Mutational analysis of a minibinder against methylated-DNA--protein-cysteine methyltransferase

The target is methylated-DNA--protein-cysteine methyltransferase.

Target sequence: MYTTTHDTVIGTLTLAGDHTGLRHLIFPQGDRAFHVPEQWQSWSEPFDRVRWQLDEYFSGSRQKFSVTLAPTGTLFQMAVWQALGGINYANTCSYGHIAKSIGKPKASRAVGAANGANPIPIIIPCHRVIGASGKLTGFGGGLPTKQWLLVHETGEGQLFGVDPTIQEYEQRNQA

Starting binder sequence: GDDDDDDDDWDGLTEEQVRLLYEEYKRTGDLRAVAREAARITGLDEDILVSVFQVIFREYERRQ

Co-folded model of the target and the binder:
């Protein structure tokens, strides 16, 4: 396992991966310091592409990532994470919508748990899933980071209890 | 509701079953057929599983 850090406007991220692809993106805001295992080697070159794309994302010039990902989880978790990739930049959808899209419409609670367990946030856009009430839940980097990412993408200063997702969702599904 | 134990059934494939699907994929080259069989077993969406198995099988190929 290789690891590196990357300085961003939201703090220093930790990246980890191997020859299969990127496996972890870790926020600095964790309640406990993340301890990089002694076996992981500090090596930045394998991350040049993802670090470049993160810089473009934070500058506002990149909306989609083209980085090889290798997240590990249960089949259900991986199905949820795959479905998250279908949520376009600056759009949101509900946990129930994701549950329906993976063929498990009654599994909204389990989708929320899988969303919070996402090992590669930002690139797998778990921040774009919100509760039906408009509440921000289920994000491993903390709610302030989730809110920052949403404001960054939409350009709106503050997201309140008003759910603009319903209108965008209806427009997106009118095709 | 009262179907909370259904969440544990979402992982309806064992690691051995996934390896068997990988061997079938190597033999046929037909990723969608493998995803369809897994969808039938698990109830997960076939199109989602095509993408999921691309990730899983890429890891298996690199472990060779």
């Amino acid at each position: 396992m290789y690891t590196t850090t990357h300085d961003t406007v939201i703090g220093t991220l930790t990246l980890a991966g191997d020859h299969t692809g990127l496996r972890h993106l870790i926020f600095p805001q964790g309640d406990r310091a993340f301890h990089v295992p002694e076996q992981w080697q500090s090596w930045s070159e394998p991350f040049d592409r993802v670090r470049w794309q993160l810089d473009e994302y934070f500058s506002g010039s990149r909306q989609k990532f083209s980085v090889t990902l290798a997240p590990t989880g249960t089949l259900f978790q991986m199905a949820v994470w795959q479905a998250l990739g279908g949520i376009n930049y600056a759009n949101t959808c509900s946990y129930g919508h994701i549950a329906k899209s993976i063929g498990k419409p009654k599994a909204s609670r389990a989708v929320g748990a899988a969303n919070g367990a996402n090992p590669i946030p930002i690139i797998i856009p778990c921040h774009r899933v919100i509760g039906a009430s408009g509440k921000l839940t289920g994000f491993g980097g903390g709610l302030p980071t989730k809110q920052w990412l949403l404001v960054h993408e939409t350009g709106e200063g503050q997201l309140f209890g008003v759910d603009p997702t319903i209108q965008e969702y209806e427009q997106r599904n009118q095709a | 509701g009262d179907d909370d134990d259904d969440d544990d059934d979402w992982d309806g494939l064992t690691e051995e079953q996934v390896r068997l699907l990988y061997e079938e994929y190597k033999r046929t080259g037909d990723l969608r057929a493998v995803a369809r069989e897994a969808a039938r077993i698990t109830g997960l969406d076939e199109d989602i599983l095509v993408s999921v198995f691309q990730v899983i099988f890429r890891e298996y190929e690199r472990r060779q």

All structures and outcomes reported here are computed predictions, not measurements.

When D to K at position 45 of the binder is modeled, the complex is greatly stabilized. This loop residue keeps its backbone hydrogen bond and side-chain contact with target I102 and now also reaches S101 and G103. No salt bridge appears, so the gain may come from a longer side chain lying along the target surface. This mutant becomes the working design.

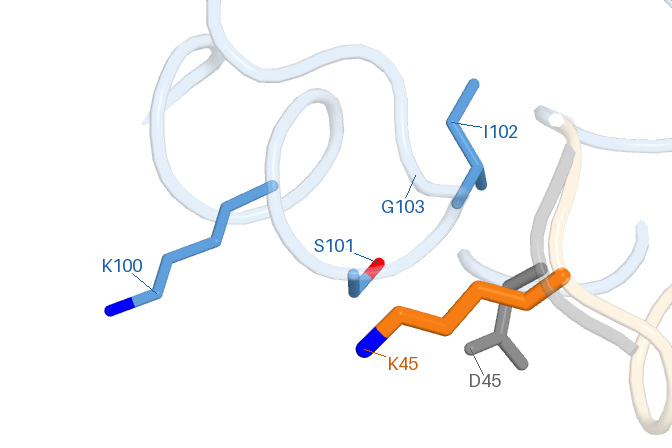
D to K at position 45 beside target K100, S101, I102 and G103, with the old side chain gray, the new one orange and the target blue. Only one of the repeated predictions is pictured each time, with dashes for its possible hydrogen bonds; only those that persist from model to model count as bonds in the text.

The mutant with S to T at position 51 is predicted to lose strength against the working design. Both side chains rest against target Q82, so the contacts do not explain the loss. Threonine branches at its beta carbon, which may sit poorly here in the binder's fourth helix. S51 stays.

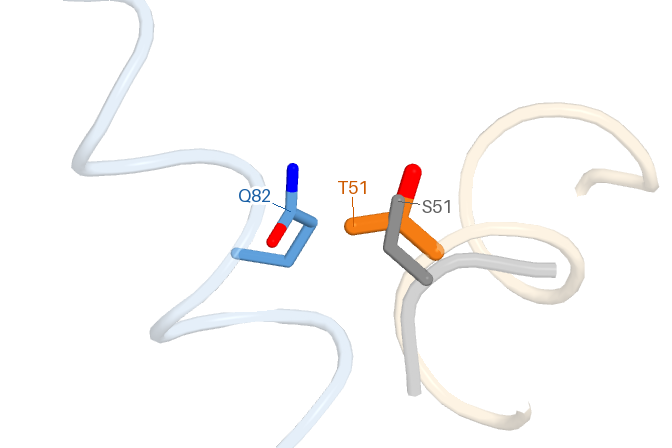
S to T at position 51, with target Q82.

Swapping in E at position 48 in place of I gives a much weaker predicted binder. I48, in the fourth helix, lies against target A79, Q82 and A83, whereas the mutant cannot be placed reliably on the target. The small, nonpolar alanines probably offer nothing to compensate a buried carboxylate. The mutation is dropped.

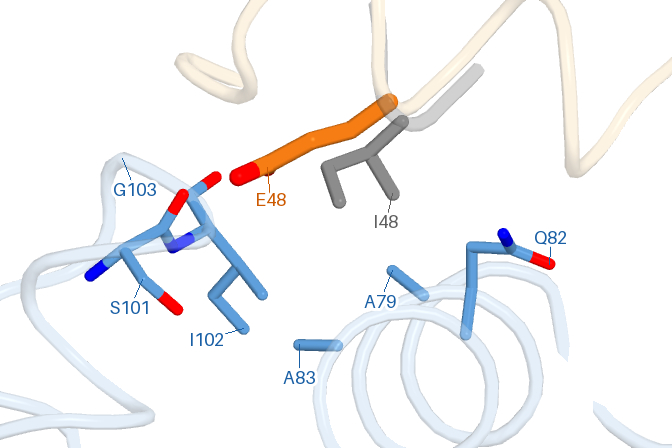
I to E at position 48, overlaid on the earlier design's pose, near target A79, Q82, A83 and I102.

The mutant with L to F at position 44 and S to L at position 51 is expected to bind more tightly than the working design. In the loop, F44 keeps the leucine's contacts with target L75, A79, I102 and K104 and adds F76, plausibly filling this largely hydrophobic patch better. L51 meets target Q82, as serine did. Nearby, binder V52 gains target A79 and Q82, while binder I48 loses Q82 and binder F53 loses L75. Neither mutation can be credited alone, and both enter the working design.

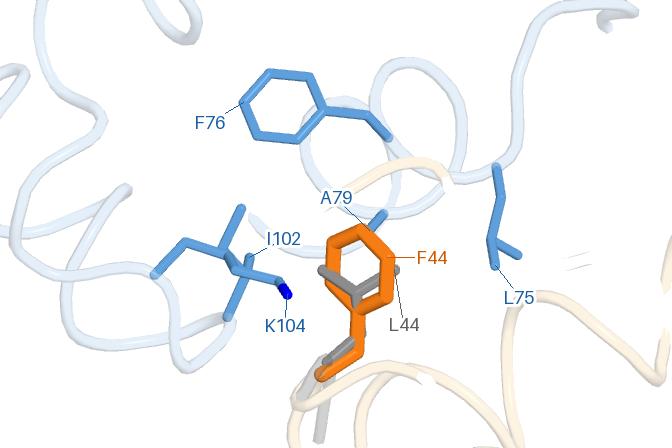
L to F at position 44, with target L75, F76, A79, I102 and K104.

Modeling D to S at position 47 leaves the stability of the complex essentially unaffected. Although it belongs to the fourth helix, this position makes no persistent target contact with either side chain, which probably explains why its charge is dispensable. The working design keeps D47.

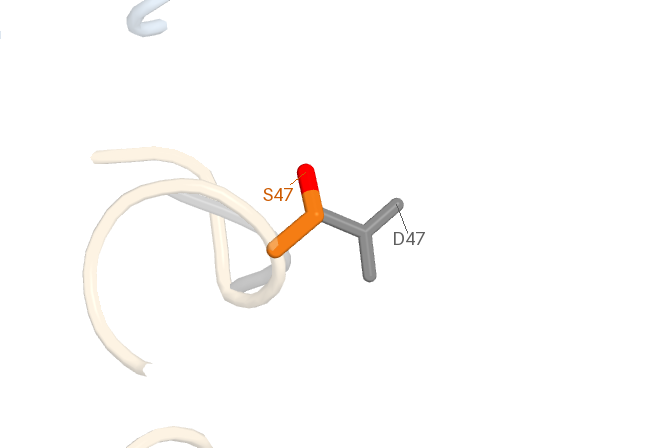
D to S at position 47, with no target residue close enough to draw.

With L to R at position 49 and E to L at position 59, the predicted interaction loses much of its strength. Binder L49 had covered target L75 and binder E59 had formed a salt bridge with target R23, but the mutant has no dependable binding geometry. A charge placed against a leucine is a plausible cause, although the pairing leaves each mutation's share open. Neither is kept.

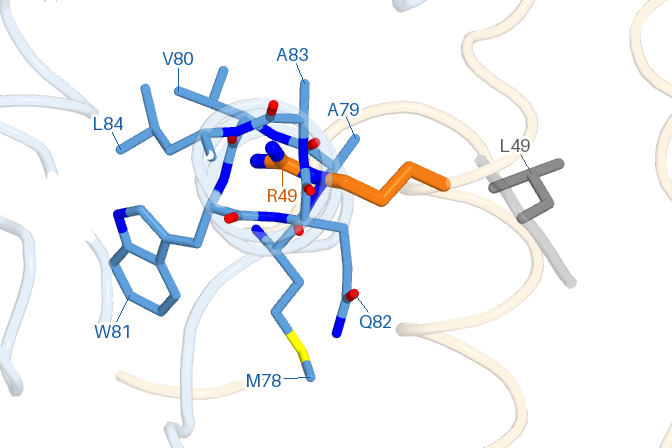
L to R at position 49, overlaid on the earlier design's pose, near target M78, A79, W81 and Q82.

Introducing D to W at position 3 and F to M at position 44 yields a weaker binder in the prediction. Position 3, in the first helix, has no steady hold on the target before or after. M44 retains target L75, F76 and K104 but gives up A79 and I102. This suggests that a flexible chain spans the patch less well than a ring, though an indirect effect of W3 is not excluded. Both mutations are discarded.

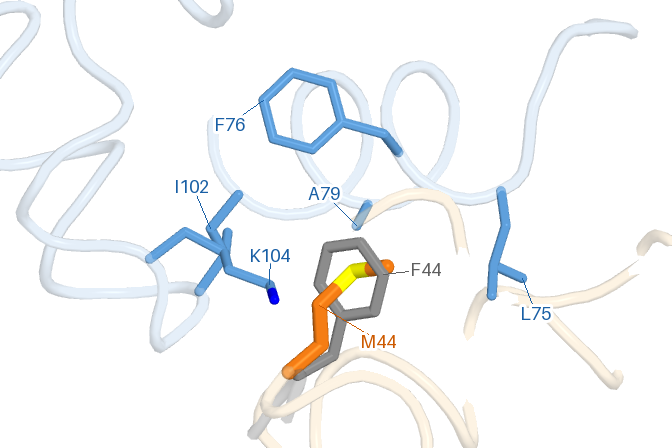
F to M at position 44, with target L75, F76, A79, I102 and K104.

The mutant with E to Q at position 59 is likely to bind about as well as the working design. The salt bridge from this fourth-helix residue to target R23 becomes a hydrogen bond, and Q59 also touches target A70 and hydrogen bonds to the backbone of P71. Either these contacts make up for the lost charge, or the salt bridge contributes little. E59 remains.

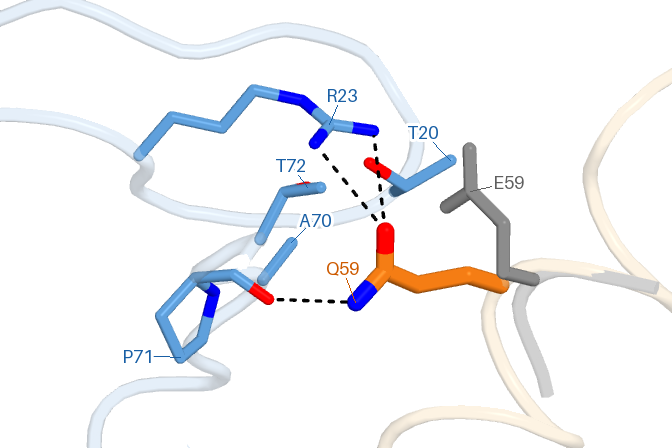
E to Q at position 59, with target T20, R23, A70, P71 and T72.

When V to R at position 52 is modeled, the complex is severely destabilized. Binder V52 fits against M78, A79 and Q82 on a target helix, and with arginine no credible bound arrangement emerges. The long, charged side chain is probably both too large and too polar for this spot. V52 is retained.

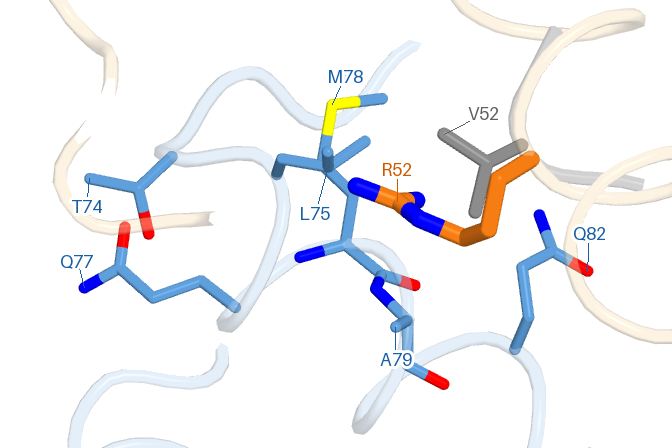
V to R at position 52, overlaid on the earlier design's pose, near target L75, M78, A79 and Q82.

The interaction made by the mutant with L to V at position 51 is predicted to be far weaker than that of the working design. V51 still meets target Q82, but binder V52 loses target A79 and Q82, while binder I48 regains Q82 and binder R62 picks up target H19. The helix may be settling differently on the target. Together with the threonine result, this points to poor tolerance of beta branching at position 51. L51 stays.

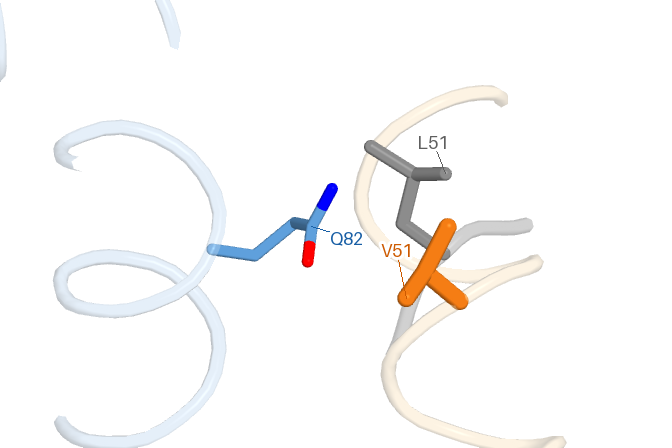
L to V at position 51, with target Q82.

Swapping in I to V at position 48 together with E to K at position 59 weakens predicted binding. The shorter V48 keeps target A79 and I102 but no longer reaches A83, and binder V52 loses A79. K59 touches target T20 and A70 and hydrogen bonds to T72 and the backbone of A70 and P71, but it brings a positive charge close to target R23. Binder R62 gains target H19. Looser packing, repulsion or both could account for the loss, and neither mutation is carried forward.

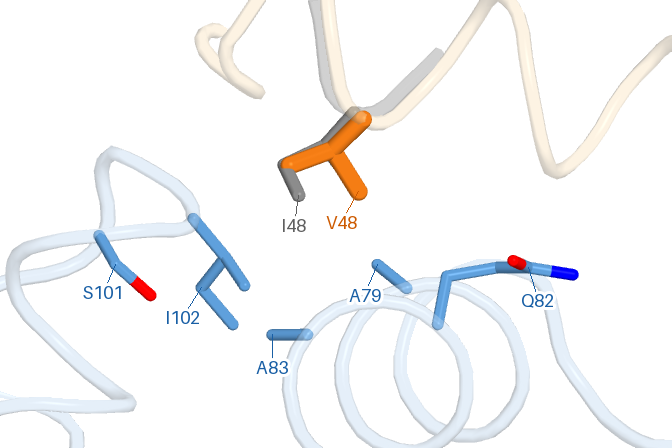
I to V at position 48, with target A79, Q82, A83, S101 and I102.

The mutant with K to E at position 45 and E to D at position 59 is expected to bind much like the working design. E45 preserves the backbone hydrogen bond to target I102 and the contacts with I102 and G103. D59 maintains the salt bridge with target R23 and adds T20, and binder R62 again meets target H19. Unless the mutations offset each other, the earlier gain at position 45 seems to reflect side-chain length more than charge. The working design is unchanged.

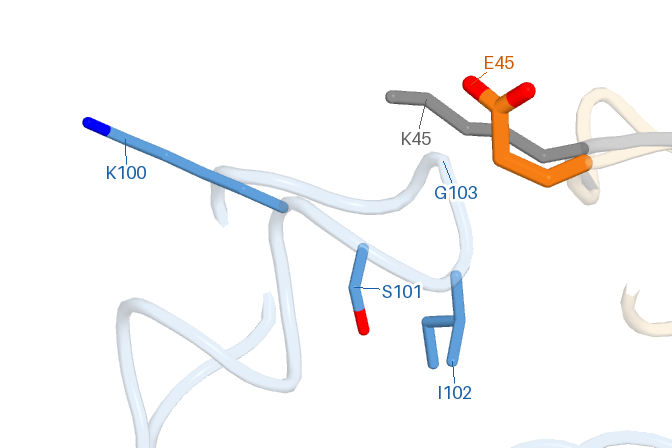
K to E at position 45, with target K100, S101, I102 and G103.

Modeling F to L at position 44 with V to I at position 52 strongly destabilizes the complex. L44 loses target F76 while keeping the ring's other partners. I52 holds target M78 and A79 but trades Q82 for L75. A less completely filled patch at position 44 and crowding at position 52 are both plausible, and their effects cannot be separated here. Both mutations are set aside.

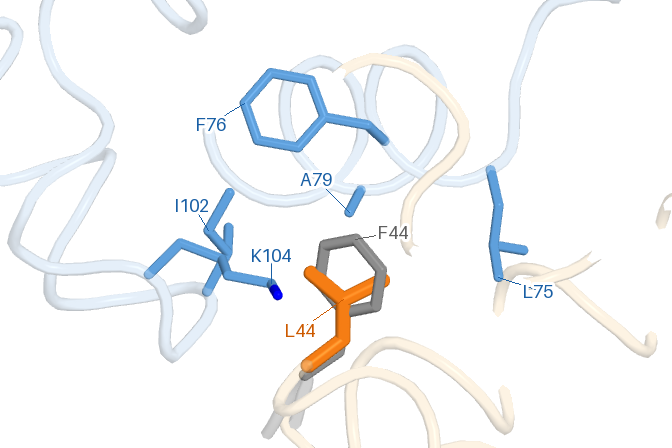
F to L at position 44, with target L75, F76, A79, I102 and K104.

With L to K at position 49, the computed interaction falls far below that of the working design. Leucine had provided hydrophobic contact with target L75, and the lysine mutant finds no well-defined position on the target. This single mutation suggests that a positive charge is poorly tolerated here, and that R49 could have been enough to cause the earlier loss. L49 is kept.

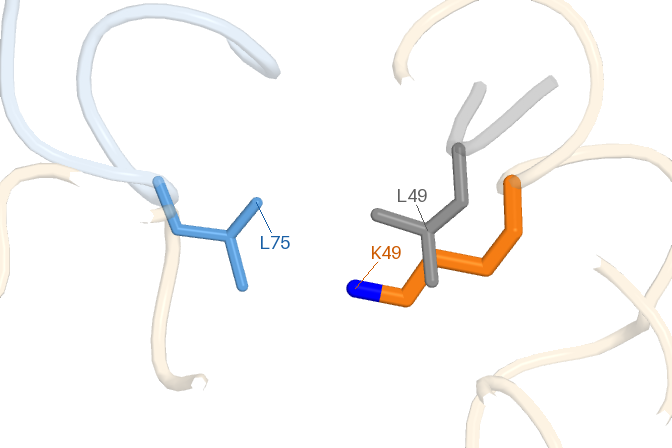
L to K at position 49, overlaid on the earlier design's pose, near target L75.

Introducing F to P at position 44 produces a far weaker predicted binder. F44 had spanned target L75, F76, A79, I102 and K104, while the placement of the mutant is uncertain. Proline removes the aromatic surface and may also distort the loop next to the backbone hydrogen bond made by binder K45. F44 remains.

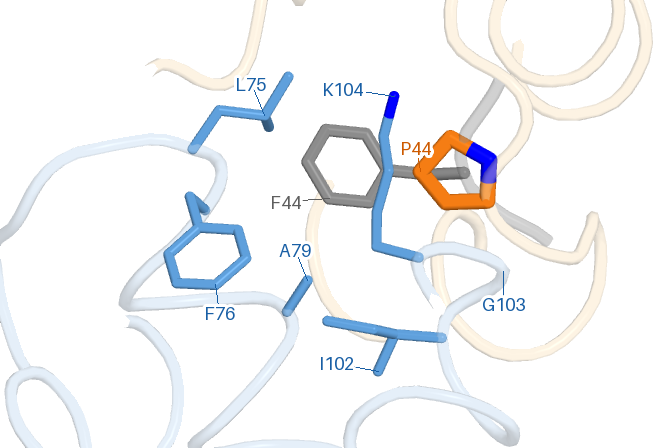
F to P at position 44, overlaid on the earlier design's pose, near target L75, F76, A79, I102 and K104.

The mutant with E to F at position 59 is likely to bind about as tightly as the working design. The salt bridge is gone, and the ring instead lies against target T20, R23, A70 and T72. Nonpolar contact apparently can stand in for the charge pair at this site. The mutation is not adopted.

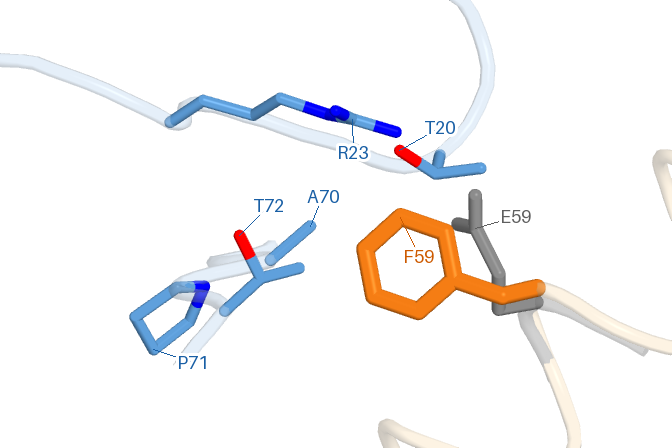
E to F at position 59, with target T20, R23, A70, P71 and T72.

When V to L at position 52 is modeled, the complex is greatly destabilized. In place of the valine's fit against target M78, A79 and Q82, there is no trustworthy bound structure. Leucine is also hydrophobic, so size or shape is the likely problem, consistent with the losses in the mutants carrying arginine and isoleucine here. V52 stays.

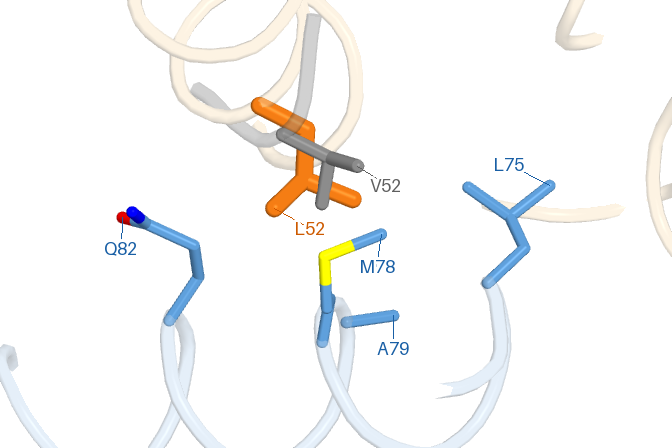
V to L at position 52, with target L75, M78, A79 and Q82.

The mutant with A to S at position 39 is predicted to keep the strength of the working design. This residue in the binder's third helix makes no lasting target contact in either form, and the added hydroxyl appears to matter little. A39 is retained.

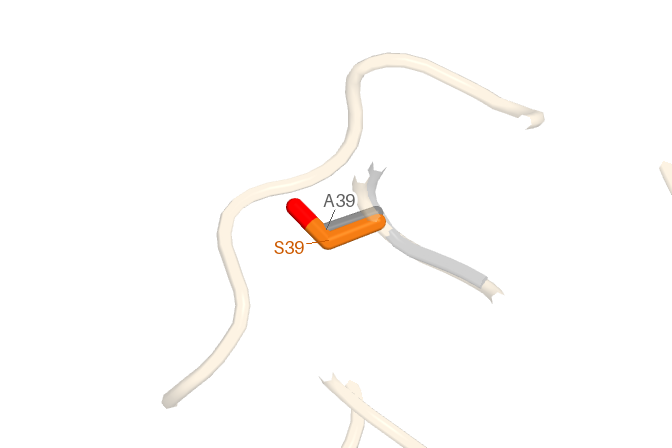
A to S at position 39, with no target residue close enough to draw.

The best design overall carries L to F at position 44, D to K at position 45 and S to L at position 51. It is predicted to bind far better than the starting design, and its interface is modeled with confidence.

Final binder sequence: GDDDDDDDDWDGLTEEQVRLLYEEYKRTGDLRAVAREAARITGFKEDILVLVFQVIFREYERRQ

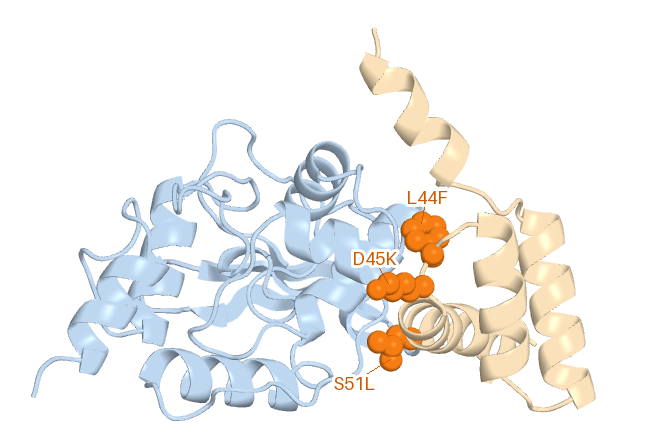
The final complex, with the target pale blue, the binder pale orange and the side chains that differ from the start as orange spheres.

The predictions favor a binder that covers target L75, F76, M78, A79 and I102 with closely fitted hydrophobic side chains. Binder F44 spans much of this surface, I48 meets A79, A83 and I102, L49 covers L75, and the small V52 fits against M78, A79 and Q82. Binder L13, V55 and I56 also contact this surface but are untested. Leucine is preferred at position 51, against target Q82. Position 45 makes a backbone hydrogen bond to target I102 and appears to favor a long side chain of either charge. Position 59, beside target R23, accepts acidic, amide or aromatic side chains, and the substitutions at positions 39 and 47 make little difference.

The models argue against charged residues at positions 48, 49 and 52, anything larger than valine at 52, and beta branching at 51. They also disfavor proline at 44. With less certainty, because these were tested only in pairs, they disfavor leucine or methionine at 44, a shorter side chain at 48, and a positive charge at 59 facing target R23.